# Designing a minibinder against a Chloroflexota HAD family hydrolase

The target is a HAD family hydrolase from Chloroflexota.

Target sequence: MENVENIIISYDIDGTVIAGDPPGIITMNMIKRSKELGYIIGSASDRTITDQTQIWERNNIEMDFIVLKHTLPELVNKLKPRQGFHIGDTNMDEYYAKQAGLTFIDIINGDFEAFWESILSKSF

Starting binder: QETRRQRRRRRARRAASDFRLALIRSGRIIDPADIEIGIYESPDGLGFHIELRQANGRVFRATLRLRQ

Folding the sequences together gives this model.
């Protein structure tokens, strides 16, 4: 459980990440840390690819993927990760995460603190 | 620490998401990939207008009224 190089973390933006509208609780430092730990990280949002890309560039974050939320199944089929998570705040995040075979992490109603601790410790 | 504006925006986003999912489940929207989402504050400031636009020209509309 200590090798995470084939594990995806997908971030929604609005309502989830601090740069979103509304802002979420996930900071840019948390995102950078997940990449440093070896996870495959990216964003899956209803924002255009251009808007998502600009957010990451402004914050010096190199995403491994930047996709539209509804294309999460295609992404997972392409990357064939061992495991993966999609973090979001709406039932559309849950809908596409499940369609893609990713575990949905509900930033509003779930136990995000416990999830994040599992990410930092590579224990899930 | 969510501001009042941020809380209202979050509620509007969740309502739009619920509306979109209901349309998908009812068969009114078959391919959600072509949905453009518009969320506009009402002129009186008491709610939001939600528009879901499909590429084929169909538009679904809902209104969210916010208390306070």
């Amino acid at each position: 459980m200590e090798n995470v190089e084939n594990i995806i973390i997908s971030y929604d933006i609005d309502g989830t990440v601090i740069a979103g509208d509304p802002p979420g609780i996930i900071t840019m430092n948390m995102i950078k840390r997940s990449k440093e730990l070896g996870y495959i990280i990216g964003s899956a949002s209803d924002r255009t690819i251009t808007d998502q890309t600009q957010i990451w560039e402004r914050n010096n974050i190199e995403m491994d993927f930047i996709v539209l939320k509804h294309t999460l199944p295609e992404l997972v089929n392409k990357l064939k990760p061992r495991q993966g998570f999609h973090i979001g705040d709406t039932n559309m995040d849950e809908y596409y995460a499940k369609q893609a075979g990713l575990t949905f992490i509900d930033i509003i109603n779930g136990d995000f603190e416990a999830f994040w601790e599992s990410i930092l410790s590579k224990s899930f | 620490q969510e501001t009042r504006r941020q809380r209202r925006r979050r509620r509007a986003r969740r309502a739009a998401s619920d509306f979109r999912l209901a349309l998908i489940r009812s068969g009114r929207i078959i391919d959600p990939a072509d949905i453009e989402i518009g969320i506009y504050e009402s002129p009186d400031g008491l709610g939001f207008h939600i528009e879901l636009r499909q590429a084929n020209g169909r538009v679904f509309r809902a209104t969210l009224r916010l208390r306070q």

All structures and binding outcomes here are predicted from models of the complex, not measured.

## The first helix

Problem 1. What does R9N, in the binder's first helix, do?

Solution. The variant is predicted to bind worse, and the mutation is dropped. Arg9 only grazes the target's Asp21 and Pro22, yet with asparagine the binder cannot be placed reliably. Such light contacts do not fully explain this.

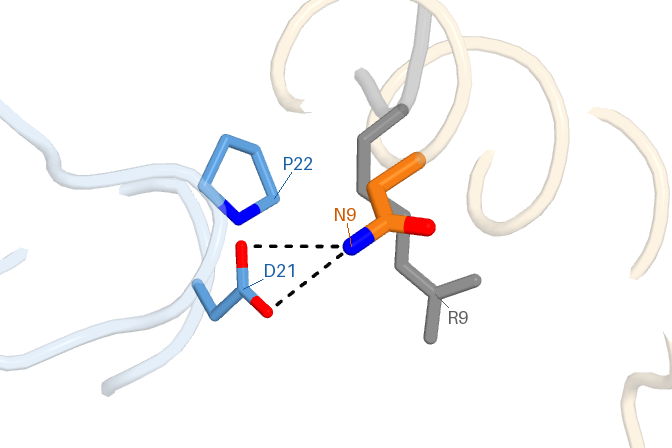
R9N near the target's Asp21 and Pro22, with the old side chain gray, the new one orange and target residues blue. Throughout, dashed lines are the polar contacts of just the one model drawn; the text follows the consensus of the predictions, so the two can differ.

Problem 2. How does S17A, further along the helix, fare?

Solution. The modelled interface improves, and this variant becomes the parent sequence. Ser17 hydrogen-bonds to the target's Thr90, Asn91 and Met92 backbone; alanine simply rests against Thr90. Meanwhile, binder Arg10 gains contacts with the target's Gly15 backbone and Ile108, and binder Arg13 with Thr90. A small, helix-favoring residue may seat the helix better.

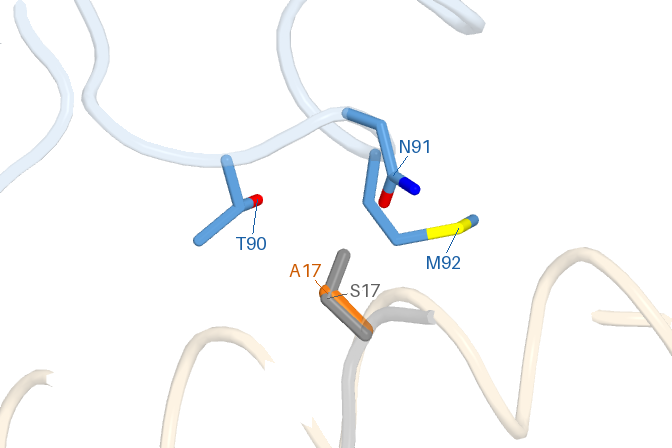
S17A beside the target's Thr90, Asn91 and Met92.

Problem 3. What follows from R20W, one turn later?

Solution. Predicted affinity is lower, so Arg20 stays. Arginine forms a salt bridge with the target's Asp46 and lies against Met92. Tryptophan keeps Met92 and adds His70 and Tyr96, but loses the bridge, while binder Arg10 loses contacts too. The added surface apparently cannot compensate.

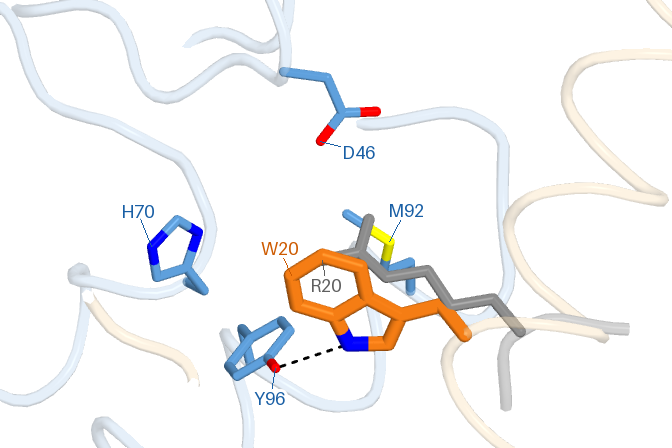
R20W among the target's Asp46, His70, Met92 and Tyr96.

Problem 4. And R20K at the same position?

Solution. This is predicted to be severely damaging and is discarded. Lysine still touches the target's Met92 but makes no bridge to Asp46, and binder Arg13 leaves the target's Thr90. Positive charge alone seems insufficient; arginine's reach and broad guanidinium group probably matter.

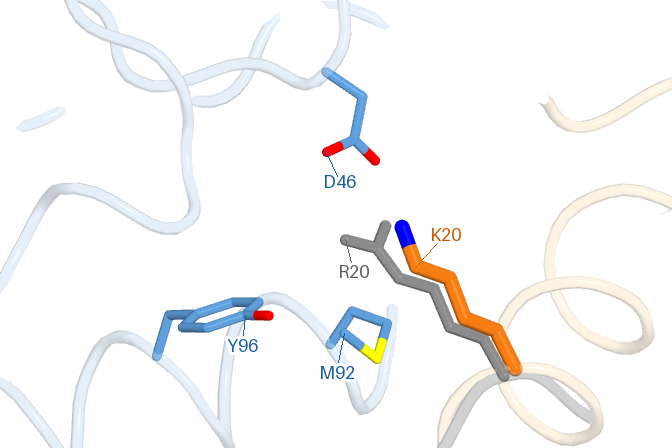
R20K with the target's Asp46, Met92 and Tyr96.

Problem 5. What happens with the helix mutations R13N/L21Y?

Solution. The variant is predicted to bind far worse and is set aside. In the parent sequence, Arg13 bridges to the target's Asp12 and Asp89 and hydrogen-bonds to the Asp14 backbone, while Leu21 sits against the target's Asn91, Met92 and Tyr95. The variant has no dependable binding position. Lost charge, added bulk or both could be responsible.

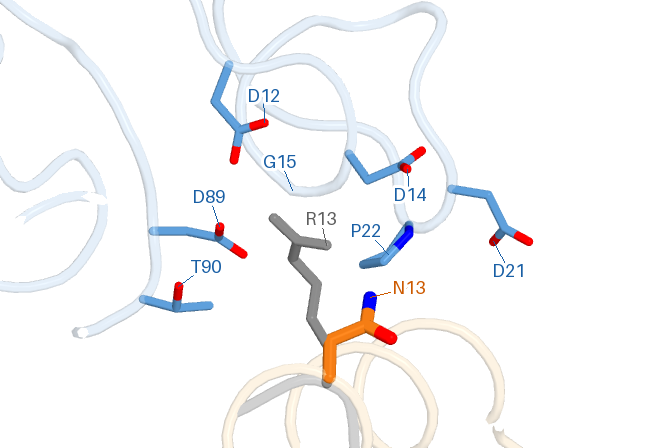
R13N, overlaid on the earlier design's pose, with the target's Asp12, Asp14, Asp89 and Thr90.

## The loop and its neighbors

Problem 6. What is the effect of D34P, in the loop after the helix?

Solution. Predicted affinity is higher, and Pro34 joins the parent sequence. Neither residue at this position touches the target consistently, although binder Arg9 now leans on the target's Pro22. Proline may stiffen the loop, but the contacts leave the gain largely unexplained.

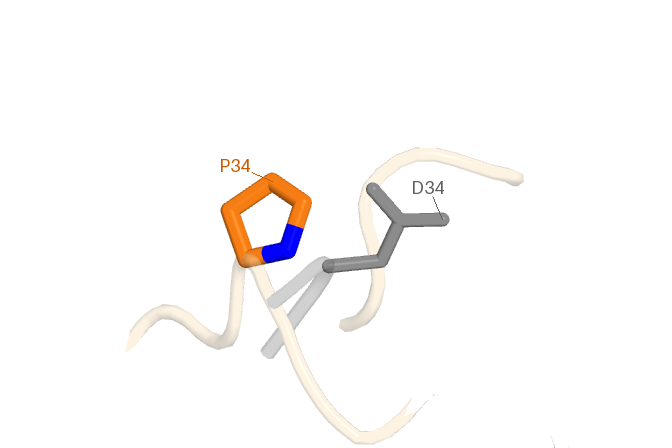
D34P, with no target residue close enough to draw.

Problem 7. How does R20W/D31P, in the helix and loop, compare?

Solution. The modelled interface deteriorates sharply, and neither mutation is kept. Trp20 preserves the contact with the target's Met92 and a hydrogen bond to Tyr96 that Arg20 makes in this parent sequence, but forfeits the Asp46 bridge. Binder position 31 makes no lasting contact before or after. This trial alone cannot apportion the loss.

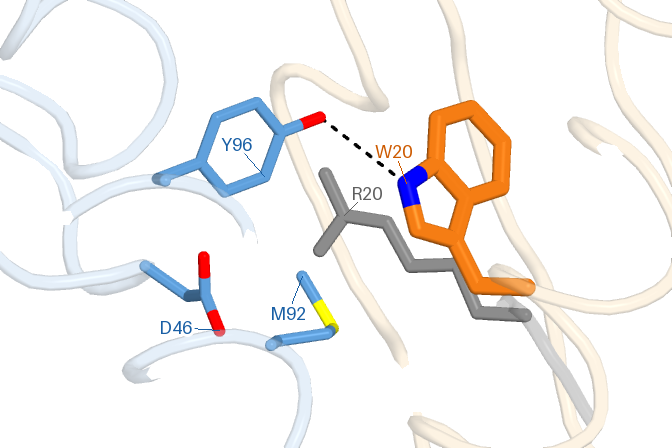
R20W near the target's Asp46, Met92 and Tyr96.

Problem 8. What does R20W alone do to this parent sequence?

Solution. It is predicted to bind worse, though less drastically than the pair, and is rejected. Tryptophan again holds the target's Met92 and Tyr96 without Asp46. Binder Ala17 gains the target's Met92, while binder Arg13 loses Thr90. The missing salt bridge remains the likeliest cause.

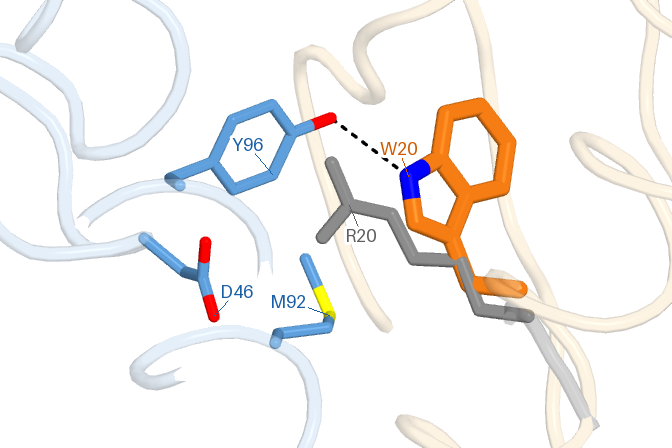
R20W alongside the target's Asp46, Met92 and Tyr96.

Problem 9. What about D31P alone?

Solution. The mutation is predicted to be tolerated, with no real gain, so Asp31 stays. Neither residue engages the target steadily, though binder Ile24 picks up the target's Met92. Proline's apparent cost in trial 7 therefore seems to depend on Trp20.

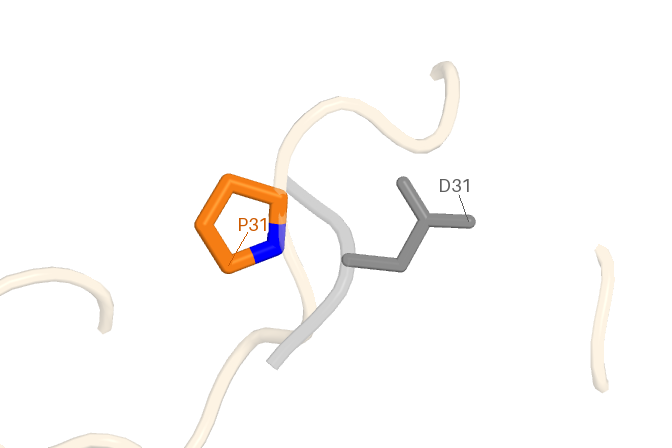
D31P, with no target residue within drawing range.

Problem 10. What results from R20W/R58E, which includes a charge reversal in the third strand?

Solution. Predicted affinity falls, and the parent sequence stands. Trp20 lies against the target's Met92 and Tyr96, lacking both the Asp46 bridge and the Tyr96 hydrogen bond. Binder position 58 has no regular target partner with either charge. The outcome resembles R20W alone, suggesting that Glu58 contributes little.

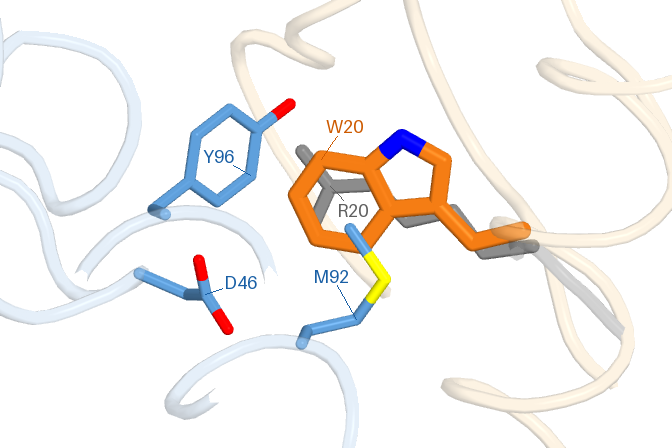
R20W facing the target's Asp46, Met92 and Tyr96.

Problem 11. How does the loop mutation P32K perform?

Solution. The modelled interface improves greatly, and Lys32 is carried forward. Pro32 has no persistent contact, and lysine merely brushes the target's His70 and Gln99. However, neighboring binder Asp31 now settles against the target's Tyr95 and hydrogen-bonds through its backbone to Tyr96. Removing proline's constraint plausibly lets the loop fit this aromatic patch.

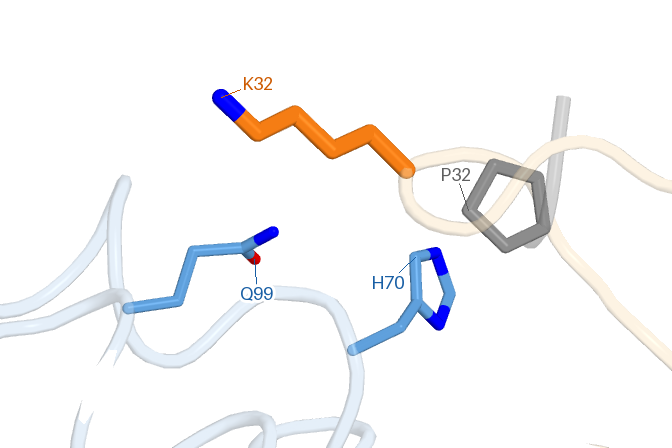
P32K near the target's His70 and Gln99, with the old binder overlaid on the new pose.

Problem 12. What does I37M do in the first strand?

Solution. The variant is predicted to bind much worse, so Ile37 remains. Isoleucine rests against the target's Asp46, a contact methionine does not maintain. Branched isoleucine also suits strands, so the more flexible methionine may disturb local structure.

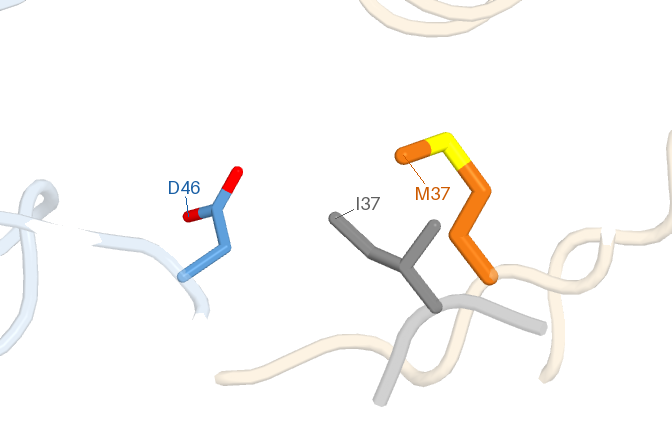
I37M beside the target's Asp46.

Problem 13. What comes of E2L/A33L, near the N-terminus and in the loop?

Solution. The pair is predicted to be advantageous, and both mutations enter the parent sequence. Glu2 has no stable partner, whereas Leu2 makes a nonpolar contact with the target's Pro23. Binder position 33 only skims the target's His70 with either residue. Leu2 offers the more visible explanation, but neither mutation is tested alone.

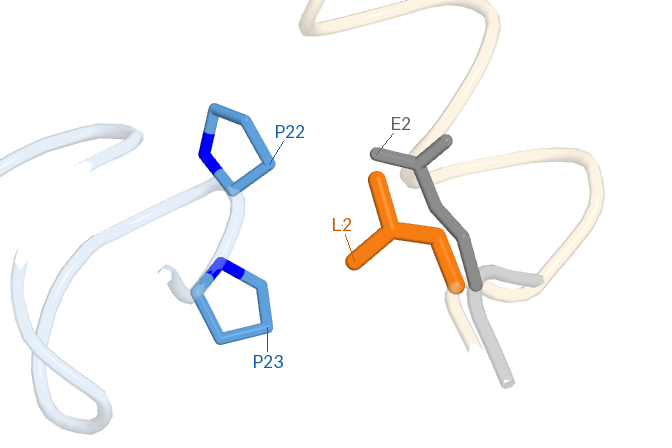
E2L by the target's Pro22 and Pro23.

## The helix's contact face

Problem 14. How does L21R fare?

Solution. Predicted affinity is far lower, and Leu21 is retained. Leucine fits against the target's Asn91, Met92 and Tyr95; with arginine, the model finds no trustworthy arrangement. A long, charged side chain probably suits this largely nonpolar patch poorly.

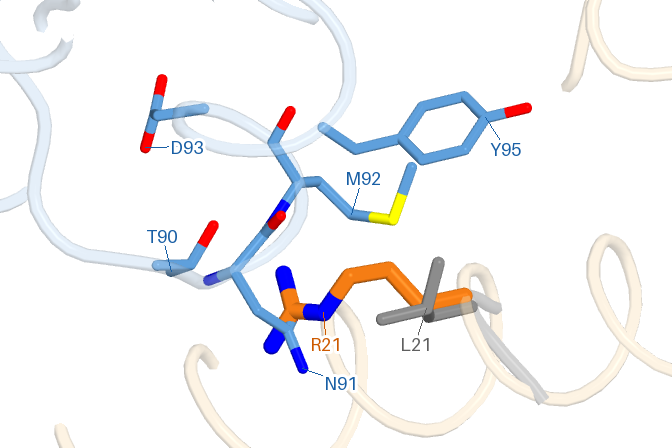
L21R, overlaid on the earlier design's pose, with the target's Asn91, Met92 and Tyr95.

Problem 15. What is the effect of R9D/R13A?

Solution. The pair is predicted to be highly damaging and is dropped. In this parent sequence, Arg9 bridges to the target's Asp21, and Arg13 to Asp12 and Asp89. Without them, the binder's placement becomes uncertain. Asp9 may repel the acidic surface, and Ala13 cannot pair with it, but their effects are inseparable here.

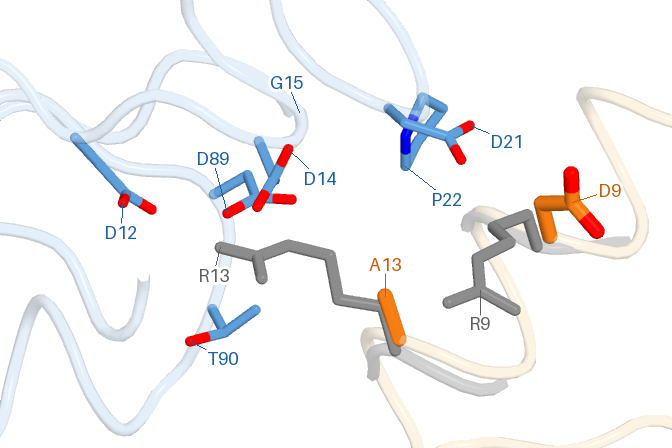
R9D/R13A, overlaid on the earlier design's pose, with the target's Asp12, Asp21, Pro22 and Asp89.

Problem 16. What happens with R9Y?

Solution. Predicted affinity is about the same, so the parent sequence is unchanged. Tyrosine trades the salt bridge with the target's Asp21 for close contact with Asp21 and Pro22. Binder Leu2 and Gln6 also gain Pro22, while binder Arg13 loses the target's Asp12 and Thr90. Given the asparagine result, size may matter more than positive charge at position 9.

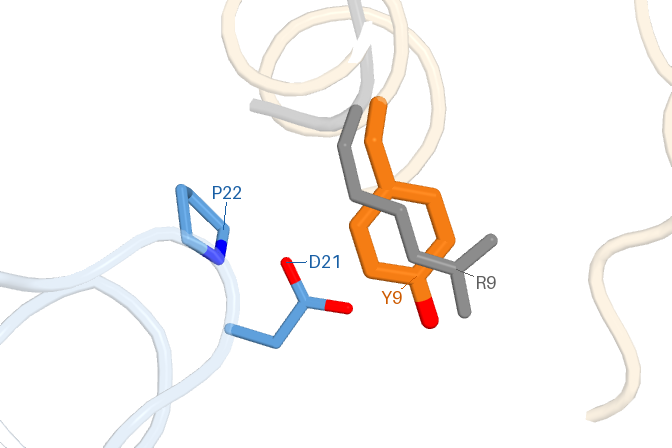
R9Y next to the target's Asp21 and Pro22.

Problem 17. What does A17L do?

Solution. The variant is predicted to bind far worse and is not adopted. Ala17 sits against the target's Thr90, and leucine leaves the complex without a reliable model. Since serine and alanine both fit, leucine probably crowds a tight space.

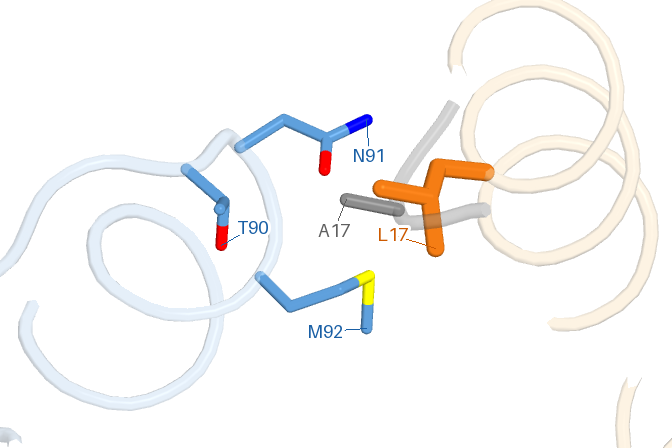
A17L with the target's Thr90, Asn91 and Met92.

## What the target wants from a binder

The best design, from trial 13, carries E2L/S17A/P32K/A33L/D34P and is predicted to bind far better than the starting binder.

Final binder: QLTRRQRRRRRARRAAADFRLALIRSGRIIDKLPIEIGIYESPDGLGFHIELRQANGRVFRATLRLRQ

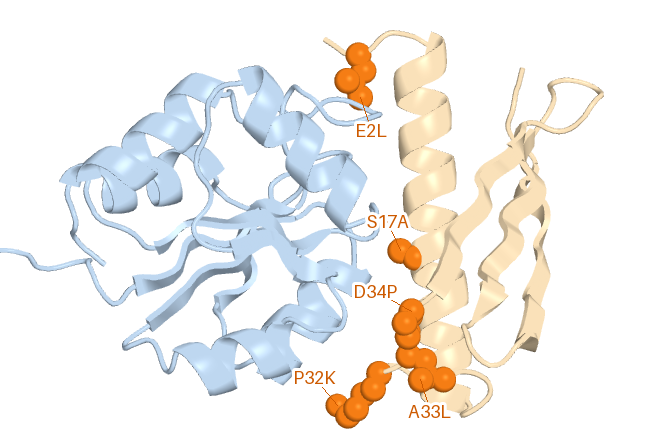
The final complex, with the target pale blue, the binder pale orange and side chains that differ from the start as orange spheres.

The predictions favor a helix that presents arginines to the target's aspartates: Arg5 and Arg9 to Asp21, Arg13 to Asp12 and Asp89, and Arg20 to Asp46. Arg20 outperforms both lysine and tryptophan, whereas position 9 also accepts tyrosine. Arg13 looks central, although it is never mutated alone.

They also favor close fit: a small alanine at binder position 17 against the target's Thr90, binder Leu21 and Ile24 against the target's Met92 and Tyr95, and branched Ile37 beside the target's Asp46. In the binder's loop, lysine in place of Pro32 appears to let Asp31 reach the target's Tyr95, Tyr96 and Gln99, while Pro34 ends up against the target's His70. Leu2 and Leu33 are supported only as a pair.

The predictions argue against short polar residues at binder position 9, removing Arg13, bulk at 17, replacing Arg20, arginine at 21 and methionine at 37.